Reading a minibinder interface on endoribonuclease YbeY

A tyrosine on a loop is the landmark of this site on the target, endoribonuclease YbeY from the Terrabacteria group. Beside it lies a sheet bearing acidic and nonpolar side chains, and beyond that a helix. The structures here are computed, and every verdict on binding comes from scoring their interfaces, not from measurement.

Target sequence: MEILINNNQDVLVDDELLLKVARTALAYEHVEDDVELSIALVDEDEIRGLNAHYRGKDSVTDVLSFETEEEEPGTSEYPHLLGDVVICPSAAARQAEEYGQTFEQEMALLLTHGILHLLGYDHQDDTEAKIMEGHEKEILADEK

Starting binder, 63 residues: MSPDERAQALIEELLRKHGGDKAATAREAMERAKRMSRDDRRALEREIRKRLVPEMLMYLAQQ

A model of the two together, with the target as the first chain:
């Protein structure tokens, strides 16, 4: 299991928090050890550009997930890339204040949310949303 | 030289070539990756992801 962290912005983020949350989420979801996860921390301009091009919304958002094409596990020396989770920490900081949460709690939630999307969870209807929320709750409680 | 070492050297070379321009670096790195062996391509894509994720994703959005 490799977790890649790319930091392109200035809000202070504890990498150990991100690693702990990601490992907890992937273990809870029974993801095999031969995968990689990419986490990118970006500023508001960067995530706004991605949101506009990939989602058609010219606005800042908090997290975007980008799936990779499915590959057969173990067919290369390199692990299979699960995908990219892109988080805007300045958006997370504003949301944490708005919701009465710590910055760390919001970052953990956004990363967990992004990972579950890479694993195929969705929240387009109430049933999917409740299942996904249940997994998020269990992962965040285990992370501690 | 391992695939990881070649990928690191190439990204550093492209950063120097483009004067630190991350978007230009990512664009050229992704174009070169298309013509590489599977292991070299994966090593390069991993190095891109260590430094150039938003630039890579913007490149892919335009393909």
């Amino acid at each position: 299991m490799e977790i890649l962290i790319n930091n392109n912005q200035d809000v202070l983020v504890d990498d150990e928090l991100l690693l702990k949350v990601a490992r907890t989420a992937l273990a809870y979801e029974h993801v095999e050890d031969d995968v990689e996860l990419s986490i990118a921390l970006v500023d508001e301009d960067e995530i706004r550009g991605l949101n506009a091009h990939y989602r058609g919304k010219d606005s800042v958002t908090d997290v975007l997930s980008f799936e990779t094409e499915e590959e057969e596990p173990g067919t290369s020396e390199y692990p299979h890339l699960l995908g990219d989770v892109v988080i805007c920490p300045s958006a997370a900081a504003r949301q944490a204040e708005e919701y009465g949460q710590t910055f760390e709690q919001e970052m953990a939630l956004l990363l967990t949310h992004g990972i579950l999307h890479l694993l195929g969870y969705d929240h387009q209807d109430d049933t999917e949303a409740k299942i996904m929320e249940g997994h998020e709750k269990e992962i965040l409680a285990d992370e501690k | 030289m391992s695939p990881d070492e070649r990928a690191q050297a190439l990204i550093e070379e492209l950063l120097r070539k483009h004067g630190g321009d991350k978007a230009a670096t990512a664009r050229e790195a992704m174009e070169r990756a298309k013509r590489m062996s599977r292991d070299d391509r994966r090593a390069l894509e991993r190095e891109i992801r260590k430094r150039l994720v938003p630039e890579m994703l913007m490149y892919l959005a335009q393909q």

The binder's third helix runs from that tyrosine, target Y78, across the sheet to target H53 and Y54. Its first helix also reaches target Y78. Each round alters the parent sequence, meaning the best design so far, and is judged against it. All substitutions are in the binder.

Round 1 makes V53->Q + M58->N in the third helix. Binder V53 rests on target N6 and A40, and binder M58 on target L50 and H53. The pair is predicted to impair binding severely, and the model finds no reliable placement for the binder. Trading nonpolar side chains for amides probably weakens the packing, though the two effects cannot be separated.

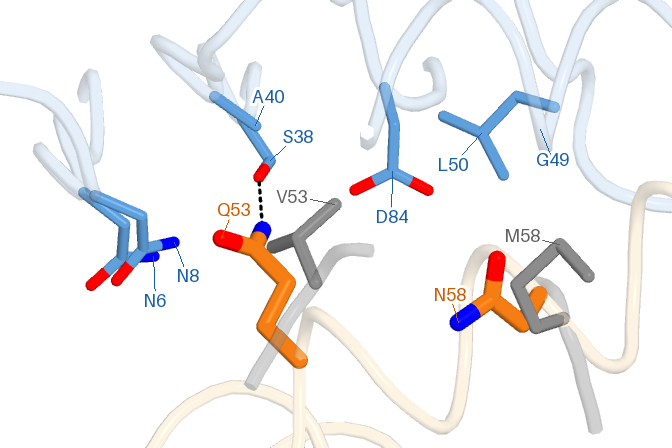
V53->Q + M58->N, with old side chains in gray, new ones in orange and target residues, including N6, A40 and L50, in blue. These views use one predicted model apiece and draw its polar contacts as dashes; the discussion ignores those that don't recur across predictions.

Round 2 tries K22->W in the second helix, where the lysine hydrogen bonds to target N8. By the model, this variant is far less likely to bind, and its position on the target is uncertain. A bulky, rigid ring may not fit where a flexible lysine does.

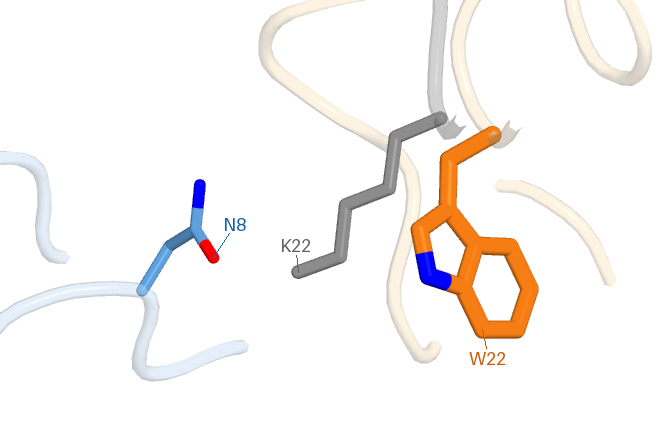
K22->W beside target N8.

Round 3 makes P3->L in the first helix, where the proline only grazes target Y78. The substitution is predicted to improve binding and enters the parent sequence. Leucine lies against target E77 and Y78, while binder R38 gains a salt bridge to target E72. The longer nonpolar side chain plausibly covers loop surface that proline cannot reach.

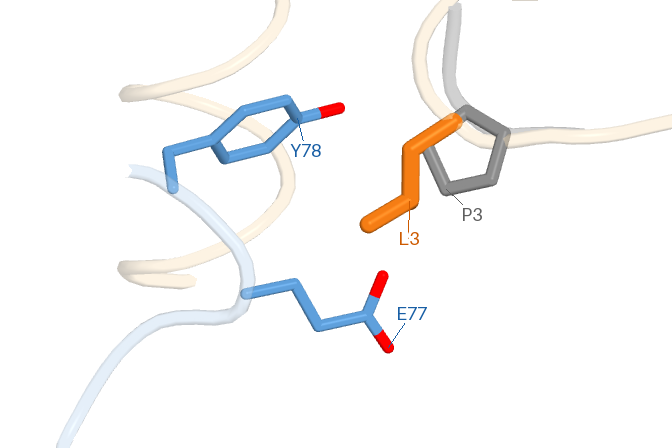
P3->L with target E77 and Y78.

Round 4 tests V53->N, replacing the valine that sits on target N6 and A40. It is predicted to destabilize the complex greatly, and no trustworthy pose emerges. Asparagine is close to valine in size, so polarity is the likely problem: burying an amide is costly unless it finds hydrogen-bond partners.

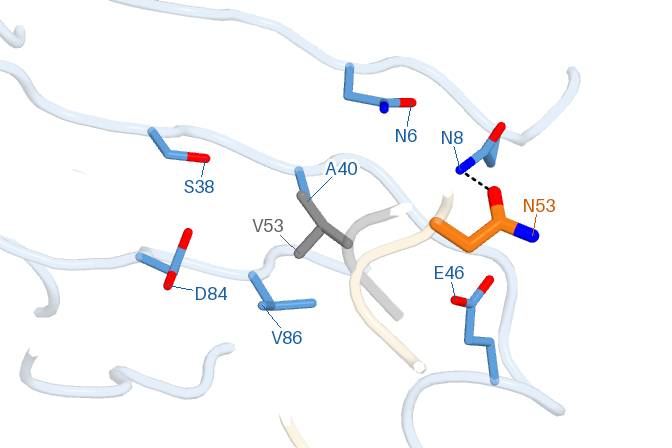
V53->N among target N6, S38, A40, D84 and V86.

Round 5 introduces D39->H in the third helix. In the current parent sequence, the aspartate just brushes the target loop from T75 to Y78. The change is expected to hurt. Histidine hydrogen bonds to target E77 and touches target Y78, but binder D4, R38 and R46 lose packing against target Y78, T75 and E36, respectively. The new contacts seem to come at the expense of established ones.

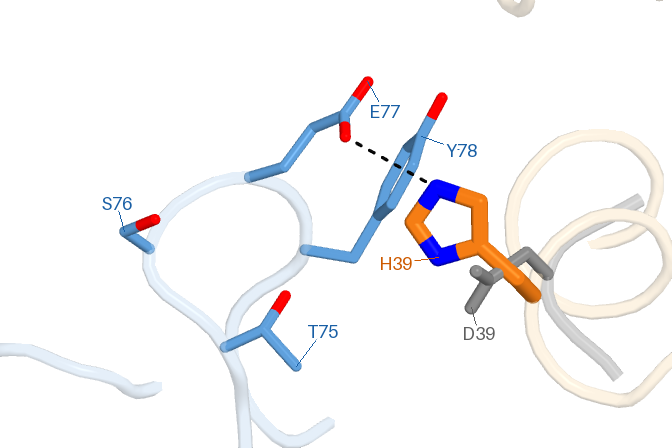
D39->H along target T75, S76, E77 and Y78.

Round 6 makes R49->Y midway along the third helix, where arginine lies against target L81 and forms a salt bridge with target D84. The substitution is predicted to be strongly deleterious. The binder cannot be placed with confidence, so there are no contacts to show whether the missing charge or the new ring and hydroxyl are responsible.

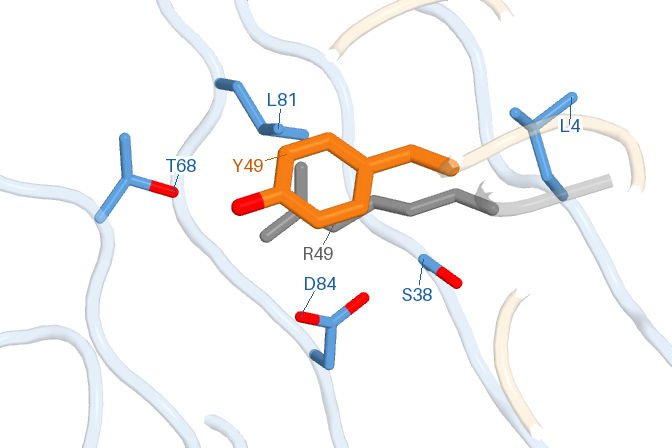
R49->Y near target L4, S38, L81 and D84.

Round 7 tries V53->G, again at the valine over target N6 and A40. This is expected to hurt badly, and the modelled pose is unreliable. Glycine leaves no side chain to pack and also tends to loosen a helix, either of which could contribute.

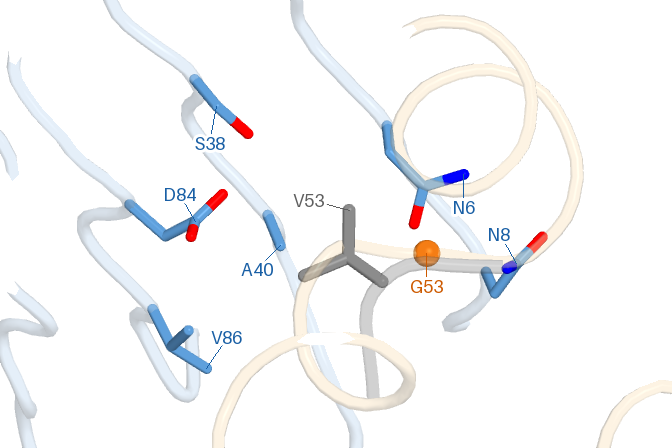
V53->G, laid onto the parent sequence's pose, with target N6, A40, D84 and V86.

Round 8 makes A43->R at a third-helix alanine that touches target Y78. Binding is predicted to be greatly impaired. Arginine keeps that contact and adds a salt bridge to target E77, yet binder D4 loses its packing on target Y78, and binder R38 on target T75. A long side chain here probably crowds the loop, a cost that pairing charges does not repay.

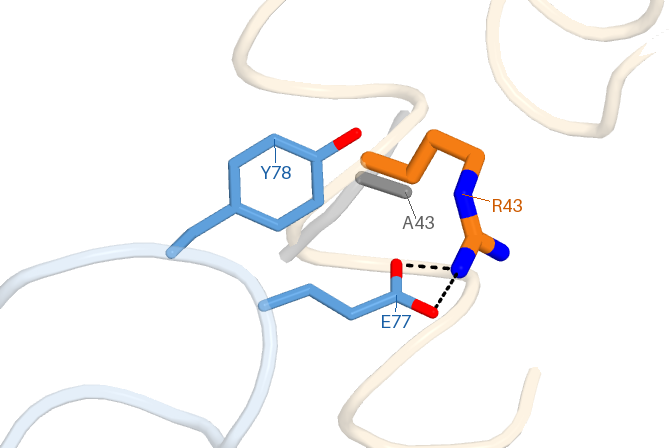
A43->R next to target E77 and Y78.

Round 9 tests V53->L at the valine contacting target N6 and A40. It is predicted to stabilize the complex and joins P3->L in the parent sequence. Leucine meets target A40 and D84, and binder K50 now reaches target L4, although the bridge from binder R38 to target E72 disappears. Taken with the amide and glycine variants, this suggests that the sheet favors nonpolar bulk here and has room for more than valine.

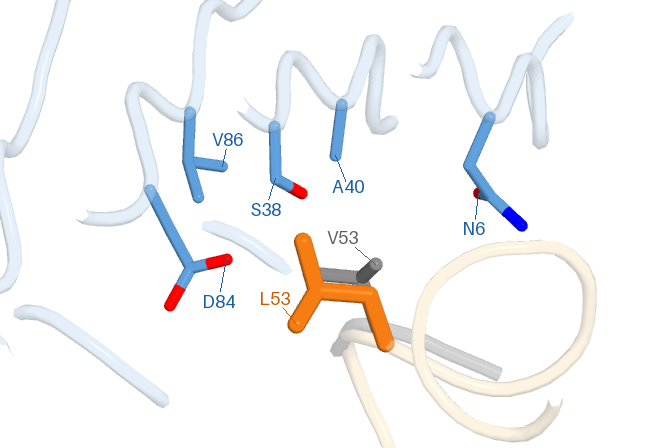
V53->L over target N6, S38, A40, D84 and V86.

Round 10 combines R38->L + L57->I, toward opposite ends of the third helix. The arginine touches target T75 and hydrogen bonds to the backbone of target P73. The leucine rests on target L50 and F66, its backbone bonded to target Y54. The resulting design is much less likely to bind, by the model. Binder L38 touches target S76, and binder I57 adds target D84 and V86 to its contacts, but both hydrogen bonds vanish. Binder R42 also moves against the loop and loses its salt bridge to target E36. These polar losses may outweigh the added packing, but neither substitution can be blamed alone.

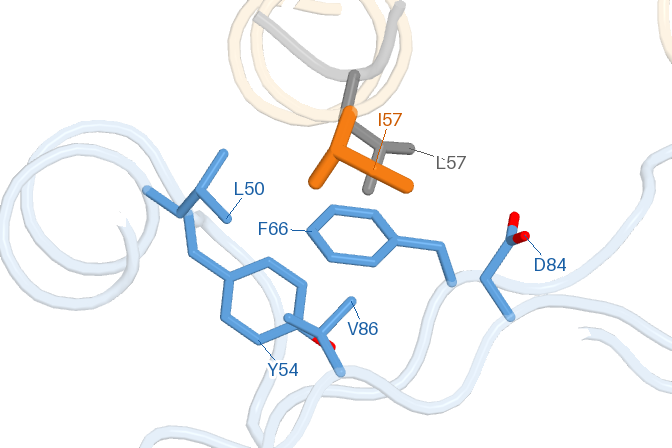
L57->I amid target L50, Y54, F66, D84 and V86.

Round 11 tries A43->L at the alanine against target Y78. The complex is predicted to be sharply destabilized. Leucine still touches the tyrosine, but binder D4 loses both its hydrogen bond and its packing there, and binder L3 leaves target E77. Gains elsewhere, such as binder M58 on target G49, do not compensate. Since charged and nonpolar replacements fare alike, size is the likely limit.

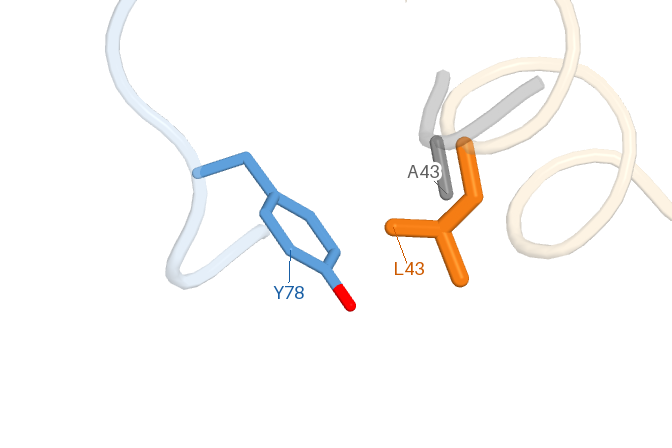
A43->L beside target Y78.

Round 12 makes R49->F, replacing the arginine that contacts target L81 and pairs with target D84. The substitution is predicted to be about neutral and is not kept. The binder shifts, setting phenylalanine against target L4, N6 and S38, with a backbone hydrogen bond to that asparagine, and contacts at the loop rearrange. New packing may offset the lost salt bridge. Tyrosine was tried on an earlier parent sequence, so the contrast cannot be assigned to its hydroxyl alone.

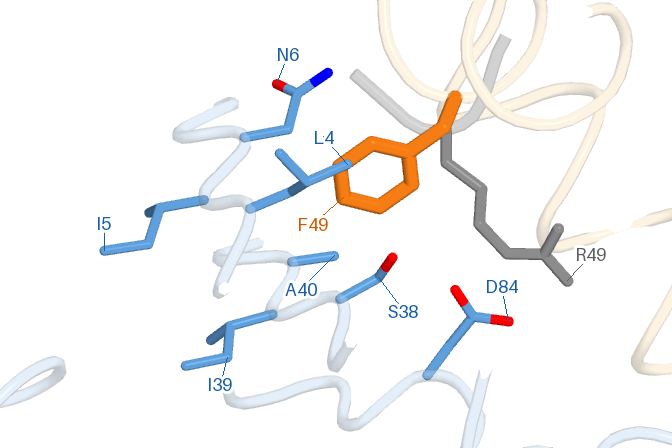
R49->F with target L4, N6, S38 and D84.

Round 13 introduces A61->I near the end of the third helix. The alanine touches target H53 and Y54, and its backbone hydrogen bonds to the latter. The change is predicted to impair binding. Isoleucine extends to target L50 and F66, but the hydrogen bond goes, and binder D4, R49 and K50 each lose packing. Extra bulk at this end may nudge the whole helix out of position.

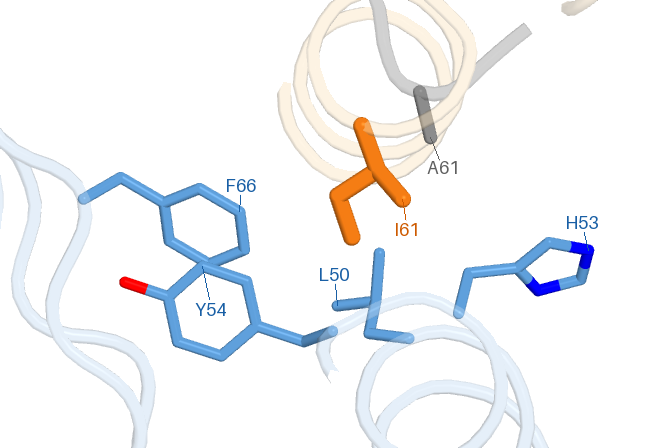
A61->I facing target L50, H53, Y54 and F66.

Round 14 pairs K50->S + L57->Y. The lysine lies on target L4, with a backbone hydrogen bond to target N6, and the leucine on target L50 and F66. Together they are predicted to be deleterious. Serine keeps the backbone bond but no longer reaches target L4. Tyrosine contacts target Y54 and F66 and hydrogen bonds to target D84, while leaving target L50. Lost nonpolar packing at either position could explain the result.

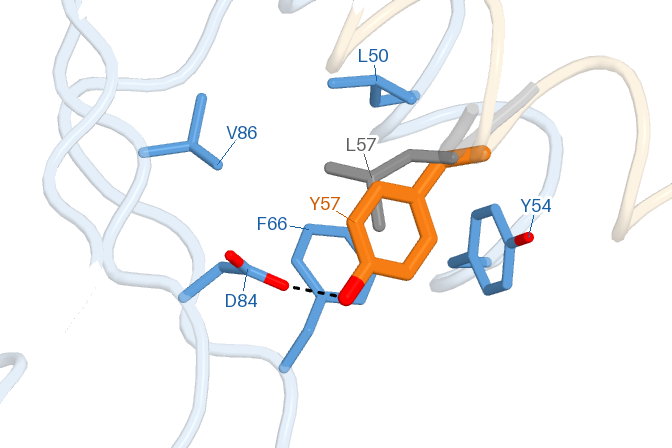
L57->Y among target L50, Y54, F66, D84 and V86.

Round 15 tests A61->W at the alanine beside target H53 and Y54. The model rates this variant less likely to bind. Tryptophan retains those contacts and adds a hydrogen bond to the backbone of target H53, so the contacts do not explain the outcome. Alongside isoleucine, it suggests a preference for a small residue.

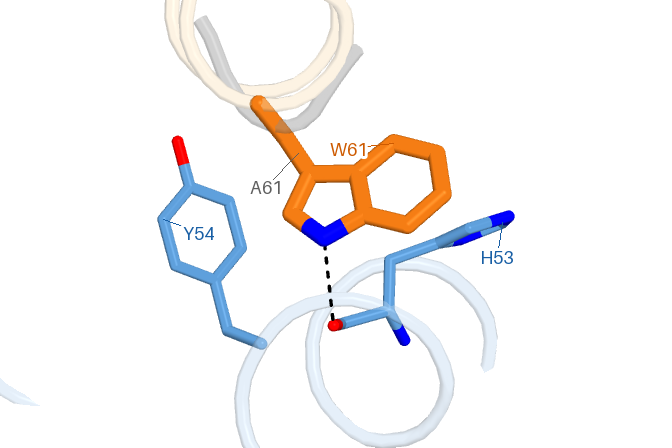
A61->W with target H53 and Y54.

Round 16 makes R42->K in the third helix. This arginine forms a salt bridge with target E36, lies against target T75 and Y78, and hydrogen bonds to the backbone of target P79. The swap is expected to hurt a great deal. Lysine pairs with target E71 instead and touches target S76 and Y78, while binder L3 and D4 lose packing on the loop. Arginine's broad, flat guanidinium group can probably link sheet and loop in a way that lysine's single amine cannot, despite their equal charge.

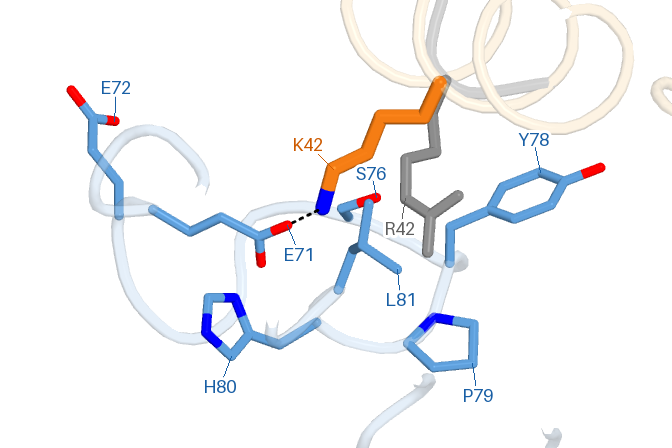
R42->K near target E71, S76, Y78 and P79.

Round 17 combines R38->K + P54->V. The arginine contacts target T75 and the backbone of target P73, and the proline, inside the third helix, touches target E46. The pair is predicted to be beneficial, and both pass into the parent sequence. Lysine stays on target T75 without the backbone bond, valine contacts target V42 and E46, and binder L57 gains packing on target Y54. Removing a proline may relax the helix while adding nonpolar contact, but neither substitution is tested alone.

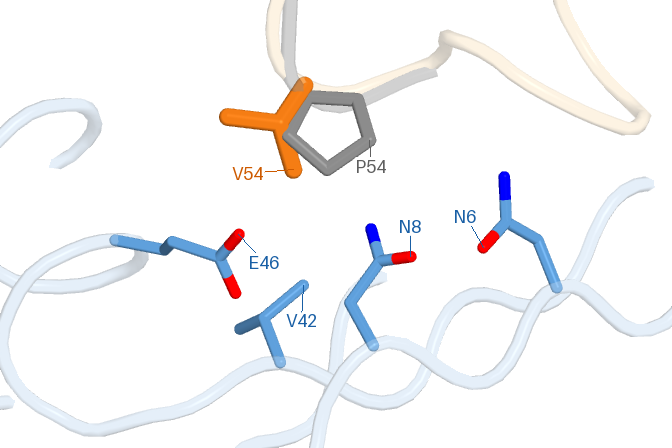
P54->V with target N6, N8, V42 and E46.

Round 18 makes R46->I + L60->I in the third helix. The arginine forms salt bridges with target E2 and E36 and rests on target L4 and Y78, whereas the leucine hardly meets target Y54. This is predicted to destabilize the complex severely. Binder I46 keeps only target L4, and binder I60 remains peripheral. The lost salt bridges are the likelier cause, though the paired change leaves that unproven.

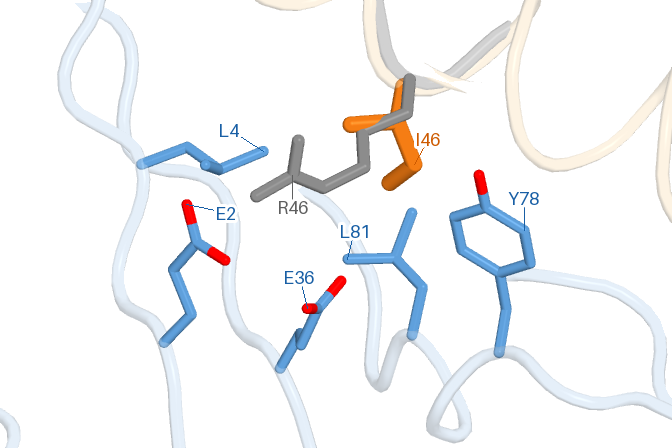
R46->I among target E2, L4, E36, Y78 and L81.

The best design overall carries P3->L + R38->K + V53->L + P54->V. Its interface is modelled with confidence, and it is predicted to bind far better than the starting binder.

Final sequence: MSLDERAQALIEELLRKHGGDKAATAREAMERAKRMSKDDRRALEREIRKRLLVEMLMYLAQQ

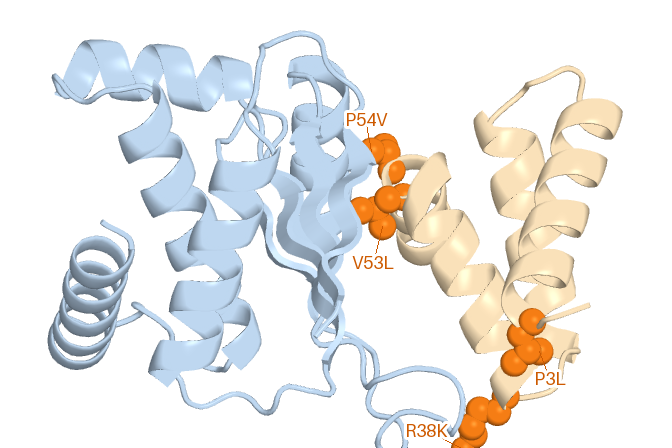
The whole final complex, with the target in pale blue, the binder in pale orange and side chains that differ from the start as orange spheres.

The predictions favor a binder that surrounds target Y78 without crowding it: leucine at binder position 3, a hydrogen-bonding aspartate at 4 and a small alanine at 43. They favor arginine at binder positions 42 and 46, facing the acidic patch of target E2 and E36. Lysine is acceptable at binder position 38, at least alongside valine at 54. Binder R49 pairs with target D84, although phenylalanine does about as well in a shifted pose.

Farther along the helix, the predictions favor nonpolar side chains of moderate size: binder L53 over target A40, binder V54 by target V42, and binder L57 and M58 around target L50, followed by a small residue at 61. They argue against polar residues or glycine at binder position 53, added bulk at 43 or 61, lysine at 42, tryptophan at 22, histidine at 39 and tyrosine at 49. More broadly, they tend to disfavor a new local contact that comes with a looser fit around the target's tyrosine loop.